A tryptophan on one of the target's helices, next to a loop that begins with two glycines, was the most distinctive residue of this site. The target was 6,7-dimethyl-8-ribityllumazine synthase from Bacteroidota, an enzyme of riboflavin biosynthesis, and the binder was a helical miniprotein of 94 residues. All structures and all effects on binding described here were computed, and none was measured.

Target sequence: MRIAIIEAAYYKEISAALHSGVINTLREDYGIKASSITTYSVTGAYELPLVAKWALDSKQFDGIIALGCVIKGQTDHDTYINQSVFHHFTMLALDYGKPIINGVLTTNTKDQAWARAGGNYSVERKSHKGEDCAHALMEMIQLKSKLT

Starting binder: DEAYIANKRYMRRSVNGATALAYRFMSKHKDKGDKDSYDDLKDIVNDIKKWKDKQHDALEKKFEAGDDNYDKLIKDFKKEYNDYVKEIMKYKID

Computed backbone of the complex, before any changes:
């Protein structure tokens, strides 16, 4: 089993927190070897669907986790980017028959993004989108194995 | 097996929370141009990664040995985790 992580690193530290959550969950909870996980980085979320297509075309991967963060600005461009990324991930997943988990955060503020990336930690911690994405990918891979 | 799985998840979720907190403070210090605090927190993240590997190995050893008493391991883990969080919290800024 091989997994691609594709990340938009414009908000480098938010992406790093998400990435660490994905890696630790895949390795600790699912026993995925570090050598079975490959990470590709780009600057912006808009580029992620093309990277996903390249990863799928390579035929090396059983699934993809996309990570990043888009903070809504004063224009409609950020909303359009998020809709375009979501649409193309769905299209690619259907075309190639492989799961693409969308972990690109979309929030109105940076603080809201940190809350979803585990940065408002507590001993009784509430959520971590990176962990959620790792669980979602593994559930989809397991379901595909049962159905095919 | 249930205690092993539950303790493994607890340890992993704890590490991810501390790591995310450190990255959050790194981002704030970067925004203020404080490279020294940024680099200090990066070092703490790297220390946590090494510490996590040791904790995972210790848990695996107990499981492989059939030793189902995790109490001391988890107690020591909680103390060390809280120490890391206290260290990170020294860098808290508004």
């Amino acid at each position: 089993m091989r997994i691609a992580i594709i990340e938009a690193a414009y908000y480098k530290e938010i992406s790093a927190a998400l990435h660490s959550g994905v890696i630790n969950t895949l390795r600790e909870d699912y026993g995925i070897k570090a050598s079975s996980i490959t990470t590709y980085s780009v600057t912006g979320a808009y580029e992620l669907p093309l990277v996903a297509k390249w990863a799928l075309d390579s035929k090396q991967f059983d699934g993809i986790i996309a990570l990043g963060c888009v903070i809504k600005g004063q224009t409609d461009h950020d909303t359009y980017i998020n809709q375009s990324v979501f649409h193309h991930f769905t299209m690619l997943a259907l075309d190639y028959g492989k799961p693409i988990i969308n972990g690109v955060l979309t929030t109105n503020t940076k603080d809201q993004a940190w809350a979803r990336a585990g940065g408002n930690y507590s001993v009784e911690r509430k959520s971590h989108k990176g962990e959620d994405c790792a669980h979602a990918l593994m559930e989809m891979i397991q379901l595909k194995s049962k159905l095919t | 097996d249930e205690a092993y799985i539950a303790n493994k998840r607890y340890m992993r979720r704890s590490v991810n929370g501390a790591t995310a907190l450190a990255y959050r403070f790194m981002s704030k210090h970067k925004d203020k141009g404080d490279k020294d605090s940024y680099d200090d927190l990066k070092d703490i993240v790297n220390d946590i990664k090494k510490w996590k590997d040791k904790q995972h190995d210790a848990l695996e050893k107990k499981f492989e040995a059939g030793d189902d008493n995790y109490d001391k391991l988890i107690k020591d883990f909680k103390k060390e985790y809280n120490d890391y969080v206290k260290e990170i919290m020294k860098y808290k800024i508004d």

The binder's first helix ran from the target's E28 and D29, past its N24 and the G118–Y121 loop, to that tryptophan, W114, and the nearby E13. The second and third helices added contacts at the edges. Each mutant was made from the working design, the best one so far, and compared with it.

When A20E and K52M were introduced, the predicted verdict was a large impairment of binding. The binder's A20, in the first helix, had rested on the target's G118, and glutamate extended to W114 and A117 as well. In the second helix, methionine gave up K52's salt bridge to the target's E28. A charged group may have suited the snug spot beside G118 poorly, but the two swaps could not be judged separately.

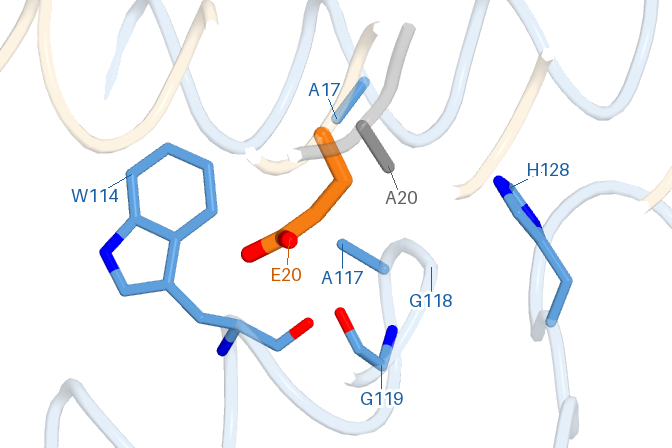
A20E near the target's W114, A117 and G118, with the old side chain gray, the new one orange and the target's residues blue. These views use one predicted model apiece and draw its polar contacts as dashes; only those that persist from model to model count as bonds in the text.

A20M with S27D, both in the binder's first helix, strongly disfavored binding in the prediction. The binder's S27 had lain against the target's E13 and W114 and hydrogen-bonded to its K110. The mutant could not be placed reliably on the target, so crowding by methionine near G118 and repulsion between aspartate and E13 were only possible explanations.

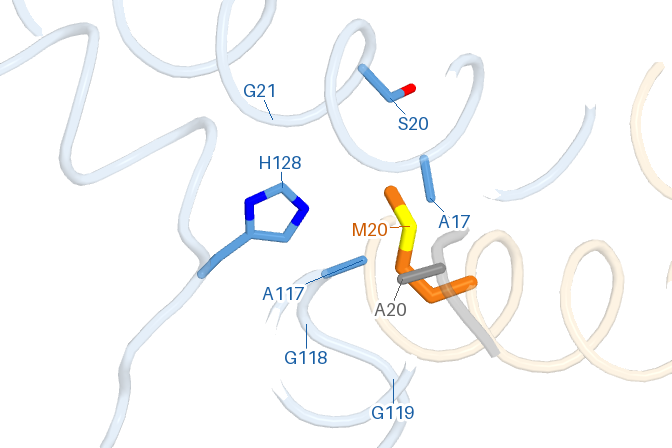
A20M beside the target's A17, A117 and G118.

For the L21A and Y23F mutant, predicted affinity fell. Alanine still touched the target's Y121, as leucine had, and phenylalanine kept tyrosine's contacts with the target's E13, A16, A17 and W114. The unchanged partners did not explain the decline, though the binder had given up both nonpolar bulk and a hydroxyl group.

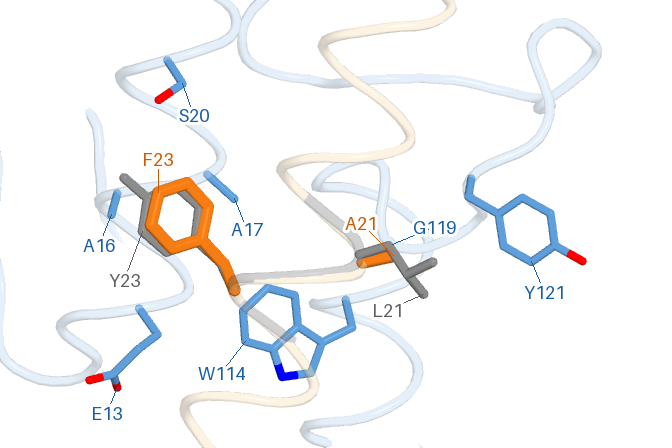
Y23F and L21A with the target's E13, A16, A17, W114 and Y121.

The pair Y23E and K30N was computed to be highly unfavorable for binding. The binder's Y23 had covered the largely nonpolar patch around the target's A16, A17 and W114, while its K30 had formed a salt bridge with E13. No dependable bound structure emerged. Adding an acid near E13 while removing an aromatic ring and a positive charge plausibly spoiled this end of the interface.

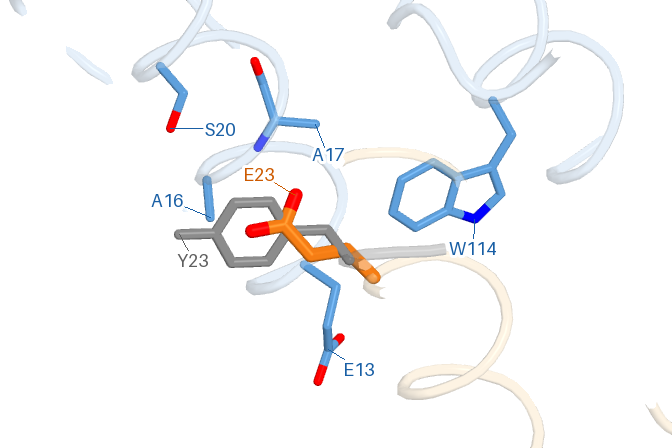
Y23E among the target's E13, A16, A17 and W114.

Taken together, T19Q and V85I appeared to favor binding in the model. The binder's T19 had only grazed the target's S20, whereas the longer glutamine reached N24 and hydrogen-bonded to it. In the third helix, isoleucine leaned on the target's Y121 as valine had. The new bond between two amides was an attractive explanation, although neither swap was tested alone. Both were carried into the working design.

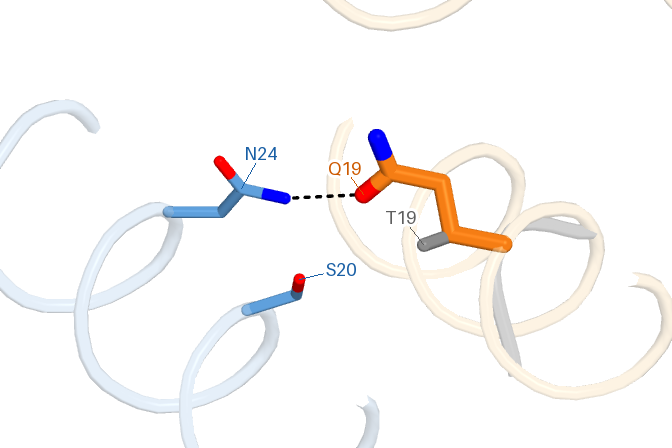
T19Q beside the target's S20 and N24.

With A18G introduced, the predicted verdict was essentially no change. Neither alanine nor glycine at this first-helix position made lasting contact with the target. Glycine generally destabilizes helices, but no such cost was evident here, and the working design kept alanine.

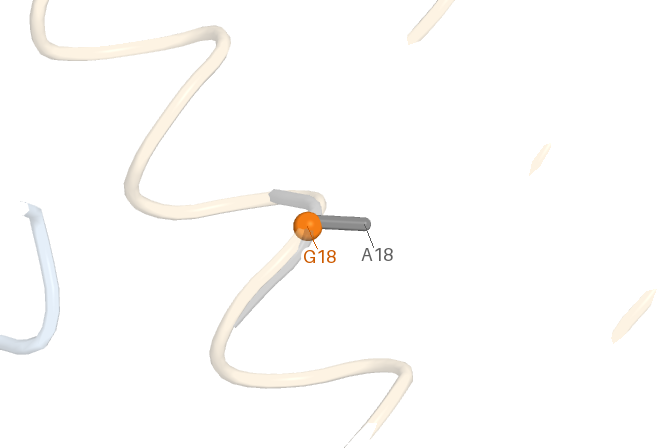
A18G, with no target residue close enough to be drawn.

R12K with I85D had a neutral influence on predicted binding. Lysine preserved the salt bridges from the binder's position 12 to the target's D29 and E131. Aspartate at position 85 lost touch with the target's Y121, which suggested that this outlying contact mattered little, unless the lysine made up for it. Neither swap was kept.

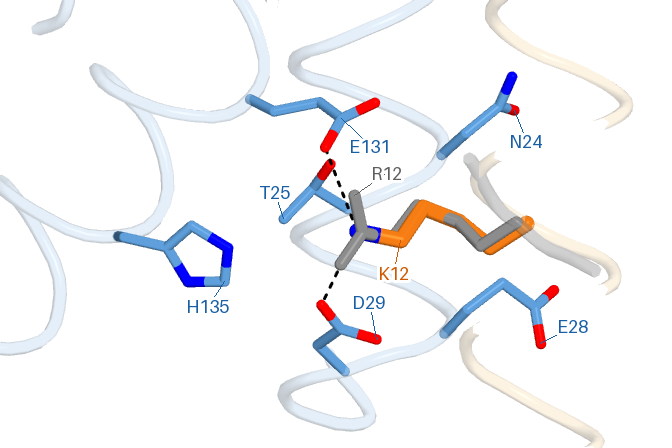
R12K among the target's N24, T25, E28, D29 and E131.

For the K8Y and S27D mutant, predicted affinity fell sharply. Tyrosine still lay against the target's E28 but lost lysine's hydrogen bond to that residue's backbone. Aspartate gained a salt bridge to the target's K110 and a hydrogen bond to W114, yet also sat near the like charge of E13. S27D had now appeared in two large losses, making that repulsion a suspect, although it had a companion swap each time.

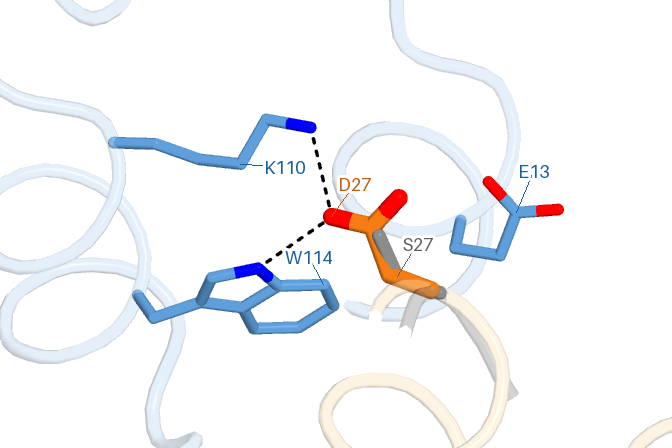
S27D with the target's E13, K110 and W114.

The swap R13Q was computed to be neutral for binding. The binder's R13 had been close to another positive residue, the target's R125, and glutamine merely brushed R125 and E131. Removing the apparent repulsion brought no clear benefit, perhaps because such flexible side chains can avoid each other. Arginine stayed.

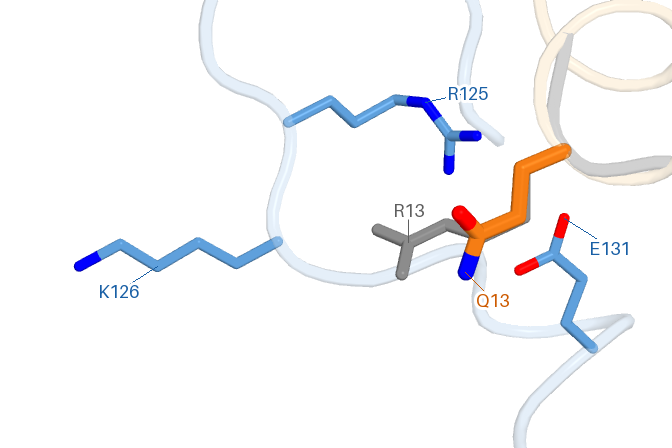
R13Q near the target's R125, K126 and E131.

As a pair, Y23V and S27Q appeared to disfavor binding heavily, and the model found no convincing way to seat the mutant. Valine is much shorter than tyrosine and probably could not span the target's A16, A17 and W114. Glutamine also needed more room than the serine beside the target's E13 and K110, so either swap could have contributed.

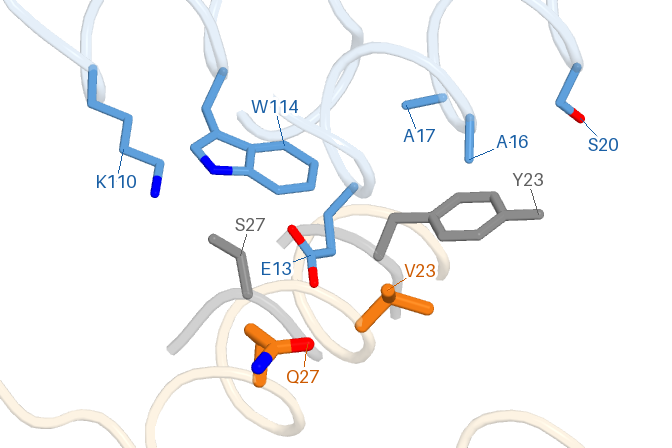
Y23V and S27Q with the target's E13, A16, A17, K110 and W114.

When K52S was introduced, the verdict for predicted binding was little or no change. The lysine had touched the target's N24 and formed a salt bridge with E28, while also lying near the positive R27. Serine made no persistent contact and was not adopted. Since lysine seemed dispensable, suspicion for the earlier A20E and K52M loss shifted toward the binder's position 20.

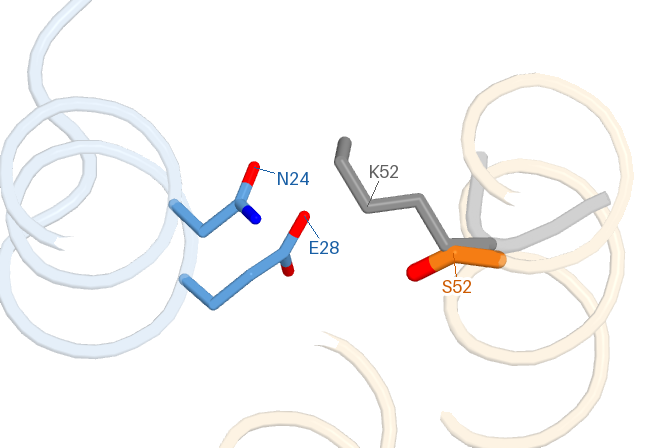
K52S near the target's N24 and E28.

R12T, near the start of the binder's first helix, favored binding in the prediction. Arginine had formed salt bridges with the target's D29 and E131. Threonine gave these up, but hydrogen-bonded to D29 and still nestled against N24 and T25, and the binder's N16 gained a hydrogen bond to T25. Since the long, charged lysine had brought no gain in its paired test, a compact polar group may simply have fitted better. R12T joined the working design.

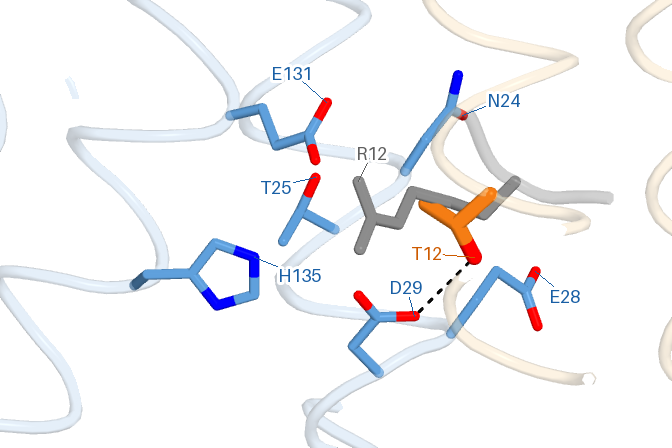
R12T among the target's N24, T25, D29 and E131.

For the N16H mutant, predicted affinity dropped steeply. The asparagine, one turn along the helix from T12, had hydrogen-bonded to the target's N24, T25 and E131. Histidine kept the bonds to N24 and E131 and pressed against G21, but lost T25. The bonds from the binder's T12 to D29 and from its Q19 to N24 disappeared too. The bulkier ring seemed to upset the surrounding polar network, a cost that new salt bridges from the binder's K8 and R9 did not offset.

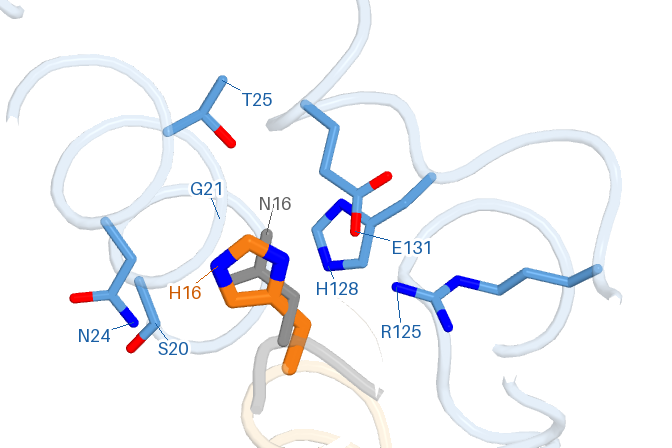
N16H among the target's G21, N24, T25 and E131.

The combination of A20I and K52E was predicted to be very unfavorable for binding. Isoleucine touched the target's A17 and W114 in addition to G118, while the bonds from the binder's T12 to D29 and its N16 to N24 were lost. Glutamate at position 52 could no longer pair with the target's E28. Charge reversal may have contributed, but every larger residue tried at position 20 had accompanied a large loss, which pointed to a lack of room.

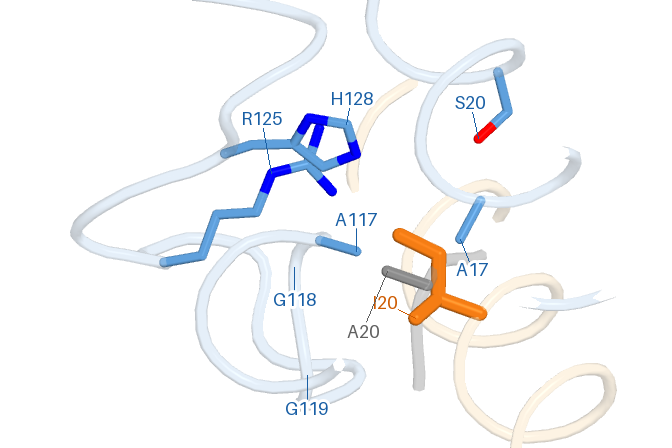
A20I beside the target's A17, A117 and G118.

Taken together, R13N and K30H appeared binding-neutral in the model. Asparagine exchanged arginine's contact with the target's positive K126 for a backbone hydrogen bond with R125 and a contact with E131. Histidine lost K30's salt bridge and scarcely reached the target's E13. Either these changes were minor or they cancelled, and neither was kept.

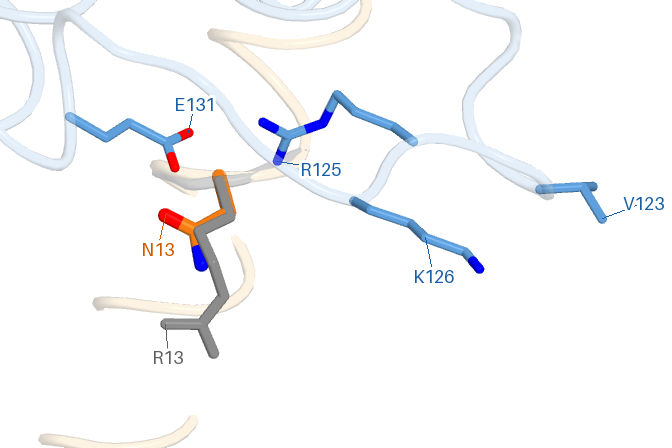
R13N near the target's R125, K126 and E131.

With L21V and R24M introduced, the predicted verdict was no appreciable change. Valine still touched the target's Y121 and added G119. Methionine lost the arginine's salt bridge to the target's D111 and its hydrogen bonds to G119 and N120, but continued to lie on W114 and G119. Covering that surface may have mattered more than the polar bonds. The working design remained as it was.

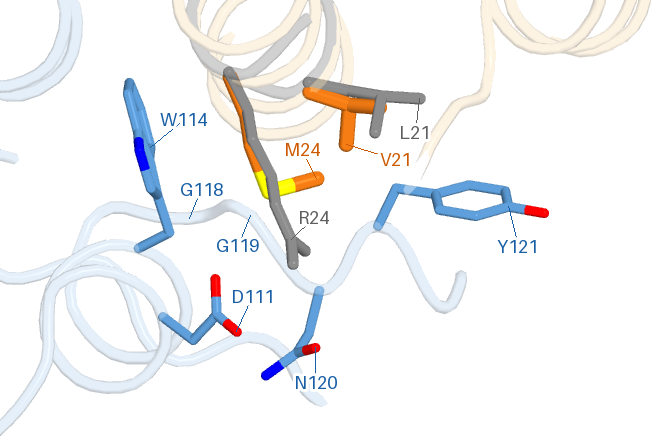
R24M and L21V with the target's D111, W114, G119, N120 and Y121.

R24H had a neutral influence on computed binding. Histidine stayed against the target's W114 and kept the hydrogen bond to the G119 backbone, while losing the links to D111 and N120. This single swap supported the idea that the binder did not depend on arginine's charge here, though it offered no reason to replace it.

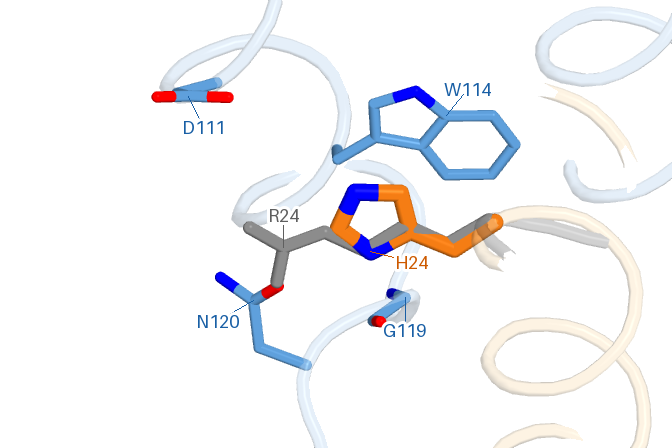
R24H with the target's D111, W114, G119 and N120.

For the S14H mutant, predicted affinity stayed level. The serine, in the binder's first helix, had no regular partner on the target, and histidine reached V123. An extra contact at the rim apparently added little, and the swap was left out.

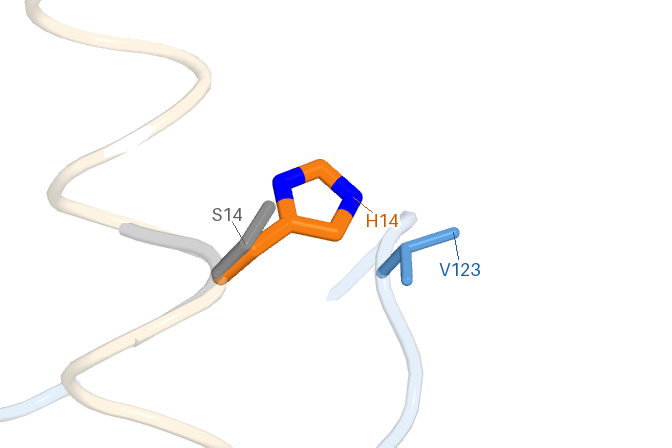
S14H beside the target's V123.

The best design overall carried R12T, T19Q and V85I. It was predicted to bind far better than the starting design, and its interface was modelled with confidence.

Final binder: DEAYIANKRYMTRSVNGAQALAYRFMSKHKDKGDKDSYDDLKDIVNDIKKWKDKQHDALEKKFEAGDDNYDKLIKDFKKEYNDYIKEIMKYKID

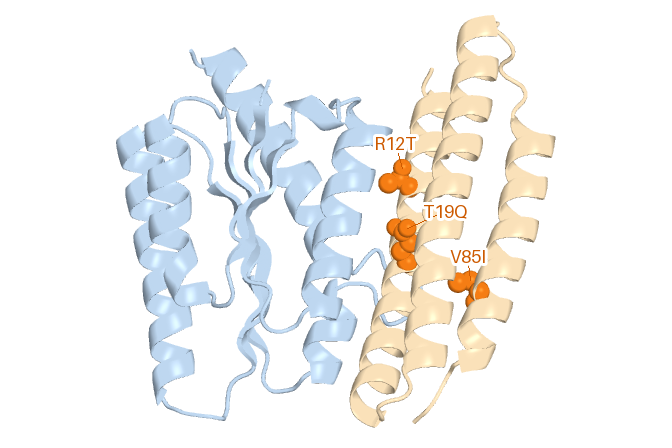
The whole final complex, with the target pale blue, the binder pale orange and the side chains that differ from the start as orange spheres.

The predictions favored a binder whose first helix met the target's N24, T25, D29 and E131 with neutral polar side chains: a short threonine at position 12, asparagine at 16 and glutamine at 19. The single swaps at positions 12 and 16 gave the clearest evidence, supporting threonine over arginine and asparagine over histidine. Further along, the predictions favored a small alanine at 20 against the target's G118, tyrosine at 23 across its A16, A17 and W114, and serine at 27 beside its E13, although these preferences came from paired swaps. Binder positions 21 and 24 were well served by a branched nonpolar residue on the target's Y121 and a side chain large enough to lie on W114 and G119.

Binder positions 13, 14, 18, 52 and 85 tolerated change in at least some mutants, and several salt bridges could be given up without a predicted loss. What the predictions argued against was extra bulk at positions 16 and 20, loss of the aromatic ring at 23, and acidic side chains near the target's E13.